Side-chain edits in a nanobody against an ANTAR domain-containing protein

The target is an ANTAR domain-containing protein: MCDSQDTRTEEPAQVPREQLVRLEEEVDHLKQAVTSHATVDQAIGVILAVGQLTPAHGWDVLKEVSQNTNIKLRHIAELIVTWGRTGDLPSEVRSQLESSIDRRSGPSAEDGAAS

The starting nanobody, numbered sequentially along its chain, is: QVQLVESGGGLVQPGGSLRLSCAASGFVFRLYSMNWVRQPPGKGLEWVSGINHNGDKTTYADSVEGRFTIIRDNDKKMVYLQMTSLKTEDTAVYYCAKDLSDSFSSSLKRDSLDSEGQGTQVTVSS

The two are predicted to dock like this:
Amino acid sequence: MCDSQDTRTEEPAQVPREQLVRLEEEVDHLKQAVTSHATVDQAIGVILAVGQLTPAHGWDVLKEVSQNTNIKLRHIAELIVTWGRTGDLPSEVRSQLESSIDRRSGPSAEDGAAS
Amino acid sequence: QVQLVESGGGLVQPGGSLRLSCAASGFVFRLYSMNWVRQPPGKGLEWVSGINHNGDKTTYADSVEGRFTIIRDNDKKMVYLQMTSLKTEDTAVYYCAKDLSDSFSSSLKRDSLDSEGQGTQVTVSS
Repeated sequence: MCDSQDTRTEEPAQVPREQLVRLEEEVDHLKQAVTSHATVDQAIGVILAVGQLTPAHGWDVLKEVSQNTNIKLRHIAELIVTWGRTGDLPSEVRSQLESSIDRRSGPSAEDGAAS
Repeated sequence: QVQLVESGGGLVQPGGSLRLSCAASGFVFRLYSMNWVRQPPGKGLEWVSGINHNGDKTTYADSVEGRFTIIRDNDKKMVYLQMTSLKTEDTAVYYCAKDLSDSFSSSLKRDSLDSEGQGTQVTVSS
């Protein structure tokens, strides 16, 4: 009775070109998102090392600098990563970064006291 | 707010050595490059040496290269200038300054320094 139920391994060879283009675009968007997330994590790491802060505070610094400068978070992260390598940082960004770090260098991370 | 306190100067004969120290406070030290500048008697400020934020790049004025070494200690928030083979032309008040990487020219002005330190006097005299 069972004569033809095809056990053939299916090939996706018939994916329409429009769908292939759409999938390729989605892959590109996902790749960009991963790259942006990695840059943000790198910038947080730089901020932690510079300010001797906790990871949660490092994230708060990054967000606050972005908000106070009206520069997108990804661009602030790129600037900070570049500064870590080169020392070059726009003065407004550096000023905001320092102010934000200072506000979080409180009781548990004492780095503002002269000794 | 920003405090840079220089010390270690003194009177020394030509060919002698001195080590200057700068204690920093009131700012996020690791965020900034650091520099030594000096003011010879009756002259304007001149840049001497710089060191980037993590200490892996150092720069020197031609007149001191090979004789002076800049060092920083980020944990202690200190900058040092090791001076050797001192000459009478090195006589000056030496100041520590933060973040002069964009201003390596000889047109420095005292007002452009972020520090209000008194400096430390180095006198090289026979």

All structures and outcomes here are computed rather than measured, and real binding may differ.

The first variant carries L100V in CDR3, the binder's third hypervariable loop, where L100 has no lasting contact with the target. It ranks far better than the start and becomes the parent, the design on which further edits are made. V100 only grazes target S91 and R94, but its neighbors engage. The backbone of binder S101 hydrogen-bonds to target R94, and binder D102 gains a backbone-to-backbone hydrogen bond with target L89 and rests against P90. Binder V28 loses contact with target I101. The shorter, beta-branched valine probably helps by shaping the loop.

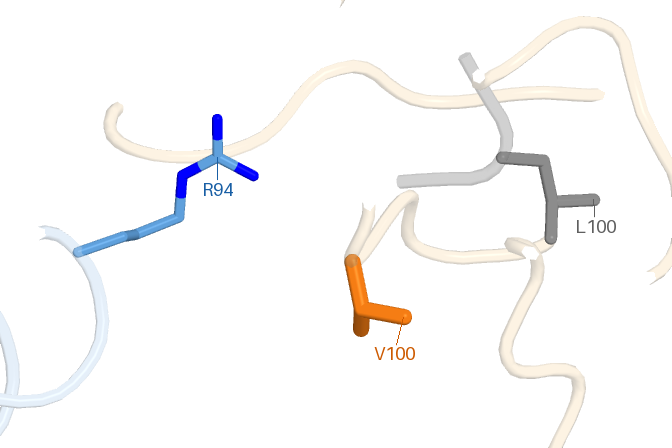
L100V near target R94, with the old binder laid onto the new pose, the old side chain gray, the new one orange and the target residue blue. Dashes in these pictures mark polar contacts in a single prediction; a bond that most other predictions lack is treated as absent in the text.

N52T changes a CDR2 asparagine that makes no consistent target contact. The variant scores far below the parent. T52 finds no partner either, and binder S103 loses its hydrogen bond to target D88. The effect may pass indirectly between loops, but the contacts do not show how.

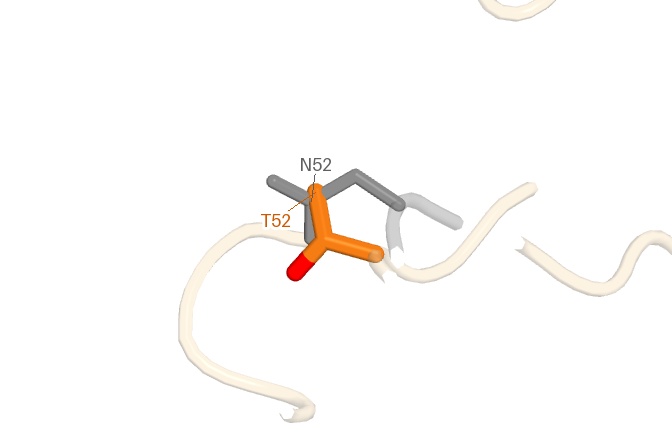
N52T, with no target residue near enough to draw.

F29N/F104R replaces two binder phenylalanines: F29 in CDR1 has no stable target contact, while F104 in CDR3 hydrogen-bonds through its backbone to target D88. The pair is predicted to impair binding greatly. Neither new residue engages the target, and binder S101, D102 and S103 lose their bonds to target R94, L89 and D88, respectively. CDR3 appears to loosen, though either edit could be responsible.

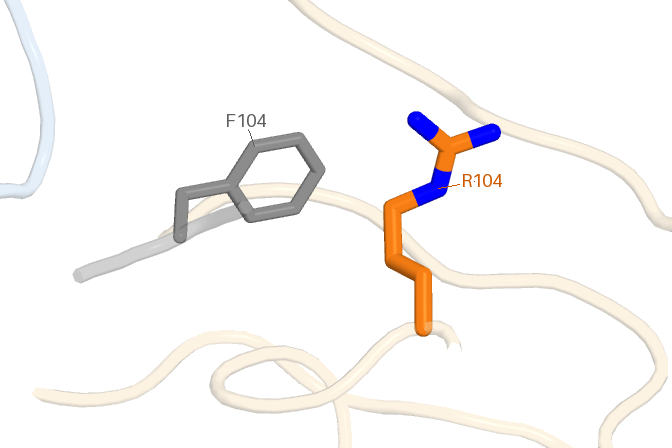
F104R, with the old binder laid onto the new pose and no target residue close enough to show.

Y32N alters a CDR1 tyrosine that lies against target R94 and E98 and hydrogen-bonds to E98. This variant ranks much lower than the parent. N32 hardly reaches either residue. Binder L31 leaves target V50 and binder S101 loses its bond to target R94, although binder V28 regains target I101. Asparagine is probably too short to replace a ring that both covers these long helical side chains and carries a hydroxyl out to them.

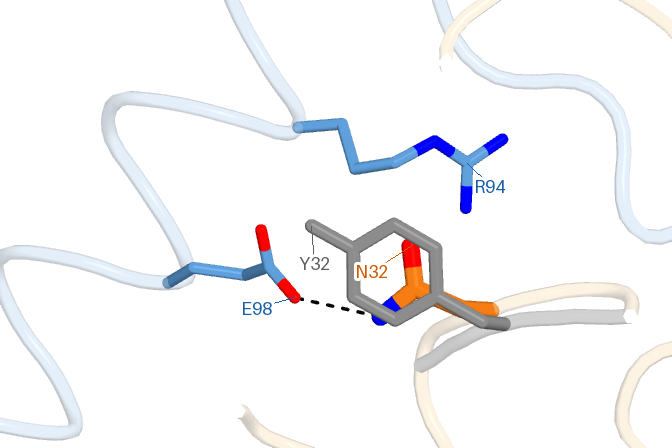
Y32N beside target R94 and E98.

In L31K/F104H, the binder's leucine starts out nestled among target V50, W83, R94, L97 and E98, and its phenylalanine supplies the backbone bond to target D88. The combination is computed to be strongly unfavorable. The binder can no longer be placed reliably. Burying a charged lysine in a largely hydrophobic patch is a plausible cause, but its effect cannot be separated from that of F104H.

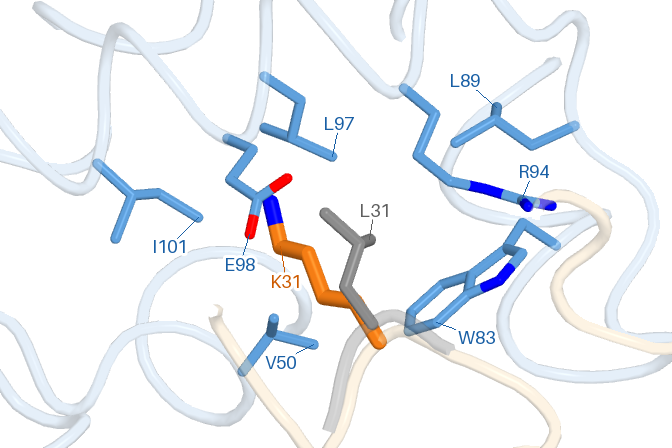
L31K laid onto the parent's pose, among target V50, W83, R94, L97 and E98.

N52S/R110P edits CDR2 and CDR3 at two positions without persistent target contacts. It ranks far worse than the parent. The predicted placement is uncertain, so contacts offer no explanation. Proline restricts the backbone and could distort CDR3, while serine could disturb CDR2.

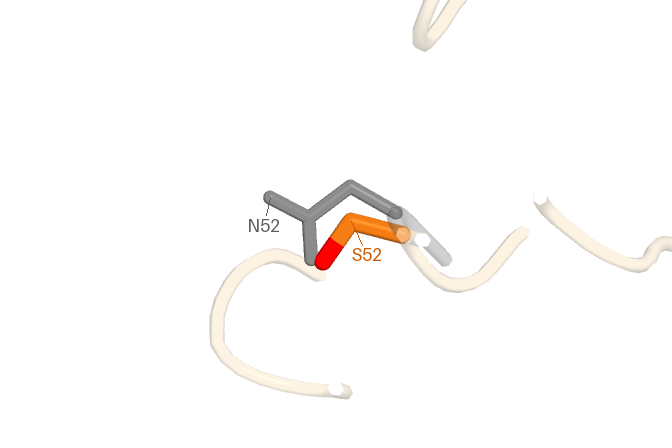
N52S, with no target residue within drawing range.

F104K changes only the binder residue whose backbone bonds to target D88. The variant scores below the parent. K104 lies against D88, but the backbone bond is gone and no salt bridge appears. Also lost are the bonds from binder D102 and S103 to target L89 and D88, and the packing of binder H53 against target G84. Phenylalanine may support a loop shape that matters more than placing a positive charge near an aspartate.

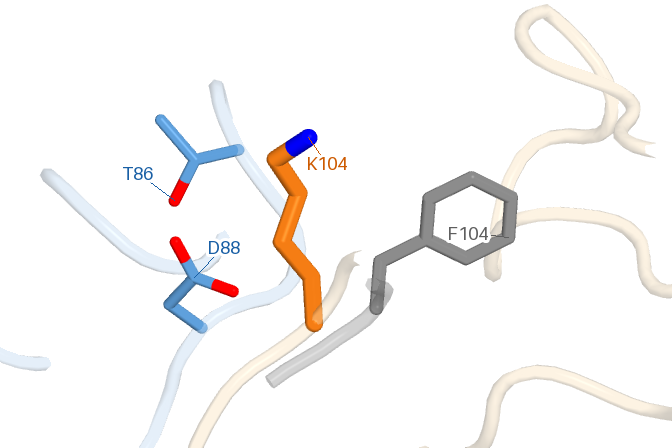
F104K next to target T86 and D88.

D102Y replaces a CDR3 aspartate that pairs its backbone with that of target L89, touches P90 and S91, and hydrogen-bonds to both the backbone and side chain of S91. The edit is predicted to impair binding severely. Y102 holds no contact, and binder S101, S103 and F104 lose their hydrogen bonds too. A new salt bridge from binder D99 to target R94 does not compensate. A small carboxylate suits the exposed hydrogen-bond donors near the start of a helix, a role that bulky tyrosine probably cannot fill.

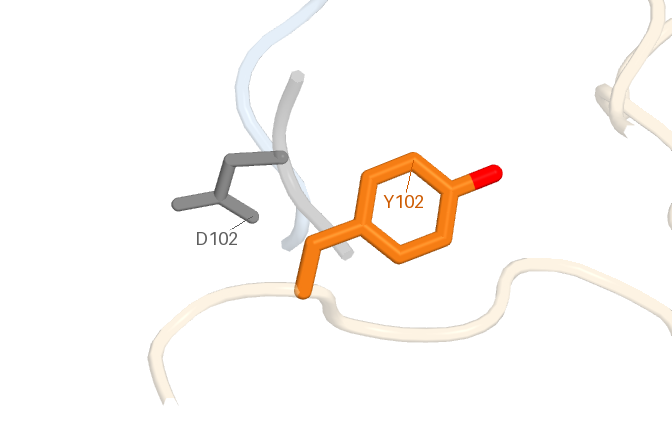
D102Y, with the old binder overlaid on the new pose and no target residue near enough to draw.

G26E/F27P falls at the start of CDR1, where G26 has no regular target contact and F27 just brushes target E98. This variant ranks far lower. No dependable pose emerges. Losing a flexible glycine and adding a rigid proline both limit backbone shape, so either might misplace the binder's contact residues that follow.

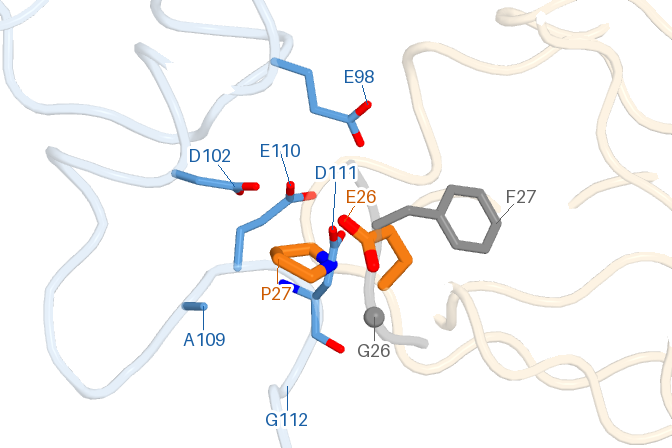
G26E/F27P laid onto the parent's pose, with target E98, D102 and A109 through G112.

R30W swaps a CDR1 arginine that rests on target V50. The change is computed to be highly unfavorable. W30 contacts target V50, W83 and I101, and the binder's pose shifts. The large ring may reach this hydrophobic surface only by pulling the rest of the interface out of position, so extra contacts at one residue need not help the whole.

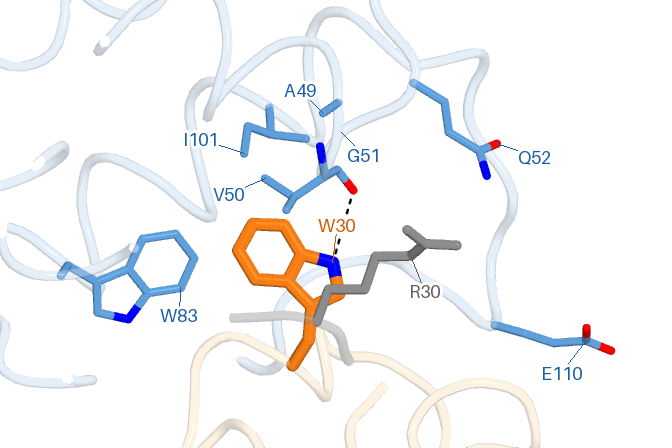
R30W with nearby target residues, including V50, Q52, W83 and I101.

V28T/Y32R changes two binder residues that both touch and hydrogen-bond to target E98, V28 bonding through its backbone and Y32 also covering target R94. The variant scores well below the parent, by a large margin. Its position on the target is unresolved. Arginine might complement E98, but it removes the aromatic ring and brings a positive charge near R94, while threonine makes a nonpolar contact more polar. Either could contribute.

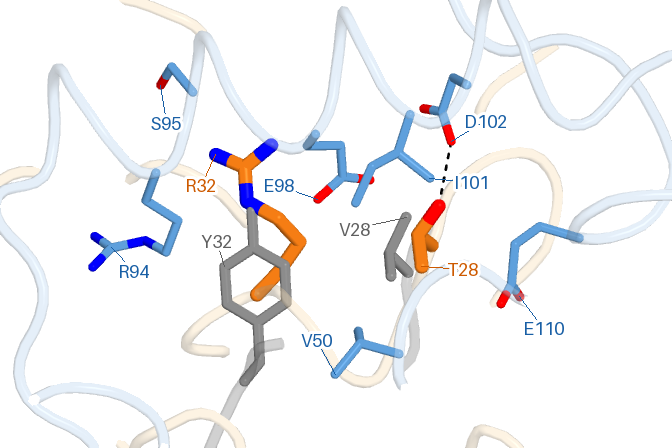
V28T/Y32R near target V50, R94, E98 and I101.

V28R/S101V edits two binder residues that make backbone hydrogen bonds, V28 to target E98, which it also leans on, and S101 to target R94. Together the edits are predicted to impair binding sharply. The model settles on no clear arrangement. Backbone bonds still require the attached side chains to fit, and either larger replacement may crowd its site.

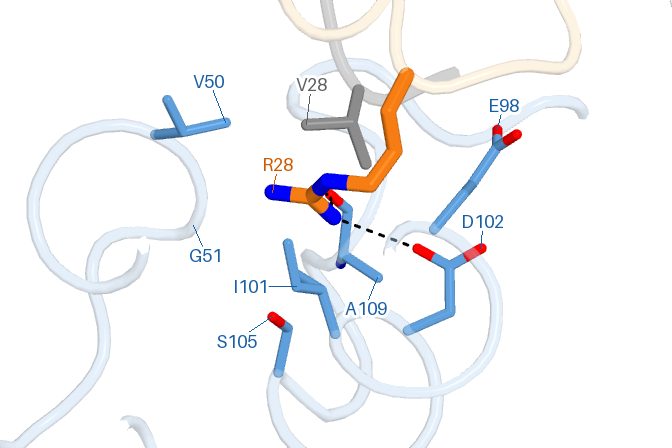
V28R with target residues including V50, E98, I101 and D102.

G26S/F27P returns to binder G26, which has no target partner, and F27, which lightly touches target E98. It ranks much worse than the parent. The pose is again unreliable. Similar results with serine and glutamate at position 26 cast suspicion on the shared proline, but both variants also remove glycine, so neither isolates the cause.

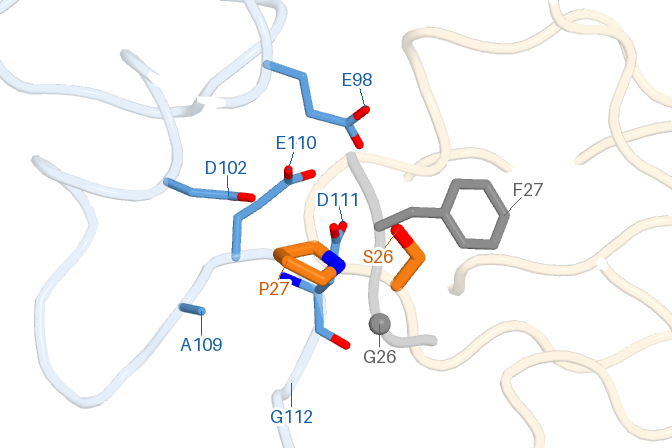
G26S/F27P laid onto the parent's pose, alongside target E98, D102 and A109 through G112.

D102H/F104S replaces the binder aspartate that holds target L89 through S91 and the phenylalanine bonded to target D88. The pair is computed to be very unfavorable. Neither replacement keeps a contact, and binder S101 and S103 lose their bonds to target R94 and D88. The resemblance to D102Y suggests that losing the aspartate could suffice, though F104S may add to the damage.

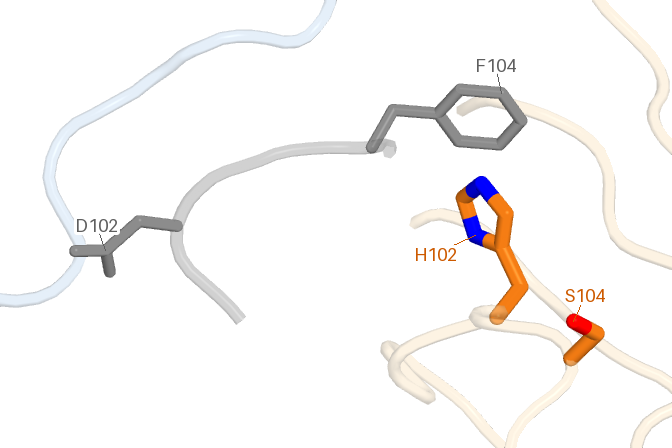
D102H/F104S, with the old binder laid onto the new pose and no target residue in drawing range.

V28Y/D99E enlarges binder V28, which touches and backbone-bonds to target E98, and binder D99, which only skims target R94. The variant scores far below the parent. No trustworthy pose is obtained. Tyrosine may be too bulky beside the target helix, or the longer glutamate may unsettle CDR3.

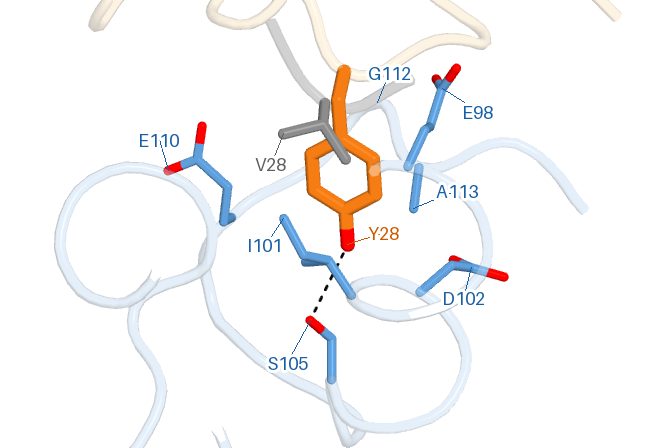
V28Y near target E98, I101, D102 and S105.

N52T/D56T places threonines at two CDR2 positions, neither of which has a sustained target contact in the parent. It ranks better and becomes the new parent. T52 now sits against target G87, and T56 lightly touches target G84 and R85. Binder H53 gives up its contacts with target G84 and hydrogen-bonds to W83, while binder N54 takes over bonding to the G84 backbone. Binder R30 also reaches target Q52. Since N52T alone ranks far worse, D56T makes the difference in this setting, perhaps by removing a charge and letting CDR2 settle differently. D56T is not tested alone.

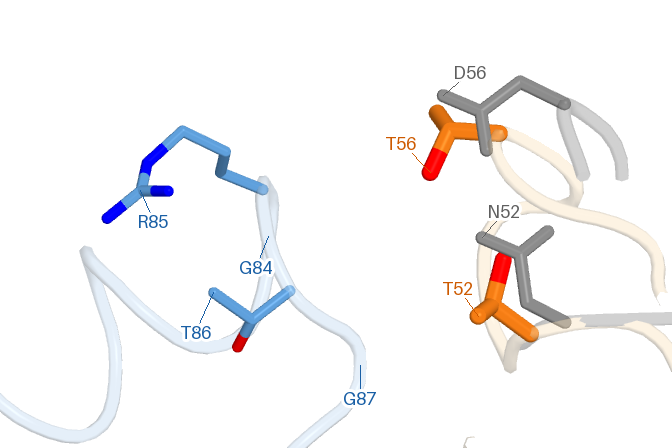
N52T/D56T beside target G84, R85, T86 and G87.

The best design overall carries N52T/D56T/L100V, ranks far better than the start and has a confidently predicted interface: QVQLVESGGGLVQPGGSLRLSCAASGFVFRLYSMNWVRQPPGKGLEWVSGITHNGTKTTYADSVEGRFTIIRDNDKKMVYLQMTSLKTEDTAVYYCAKDVSDSFSSSLKRDSLDSEGQGTQVTVSS

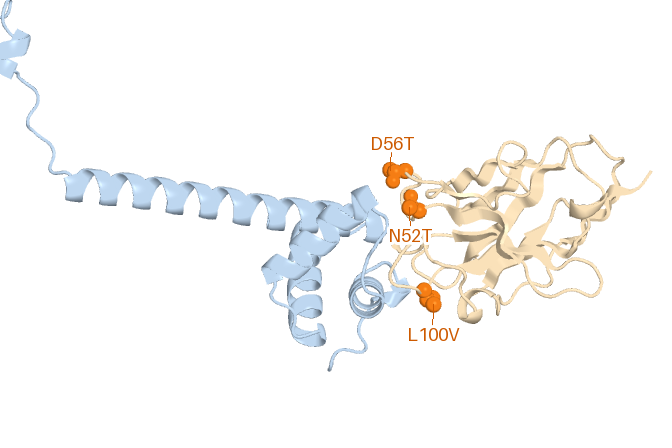
The whole final complex, with the target pale blue, the binder pale orange and side chains that differ from the start as orange spheres.

The predictions favor a binder that engages this target with all three loops. In CDR1, they favor hydrophobic L31 in the patch around target V50, W83 and L97, aromatic Y32 across target R94 and E98, and compact V28 against target E98 and I101. Binder R30 lies along target V50 and Q52 and hydrogen-bonds to the backbone of A49.

In CDR3, the preference is for a small hydrogen-bond acceptor, D102, against target L89 through S91, flanked by backbone bonds from binder S101 to target R94 and from binder F104 to target D88. Valine at binder position 100 and phenylalanine at 104 appear to support that arrangement. In CDR2, threonines at 52 and 56 are favored together, with polar H53 and N54 bonding to target W83 and G84.

The predictions argue against a ring at binder position 102, tryptophan at 30, a short polar residue at 32, lysine at 104 and N52T on its own. Loop prolines, a charge at 31 and larger residues at 28 also look risky, though they appear only in paired edits. Across the series, preserving the fit of each loop seems to count for more than adding bulk or a complementary charge.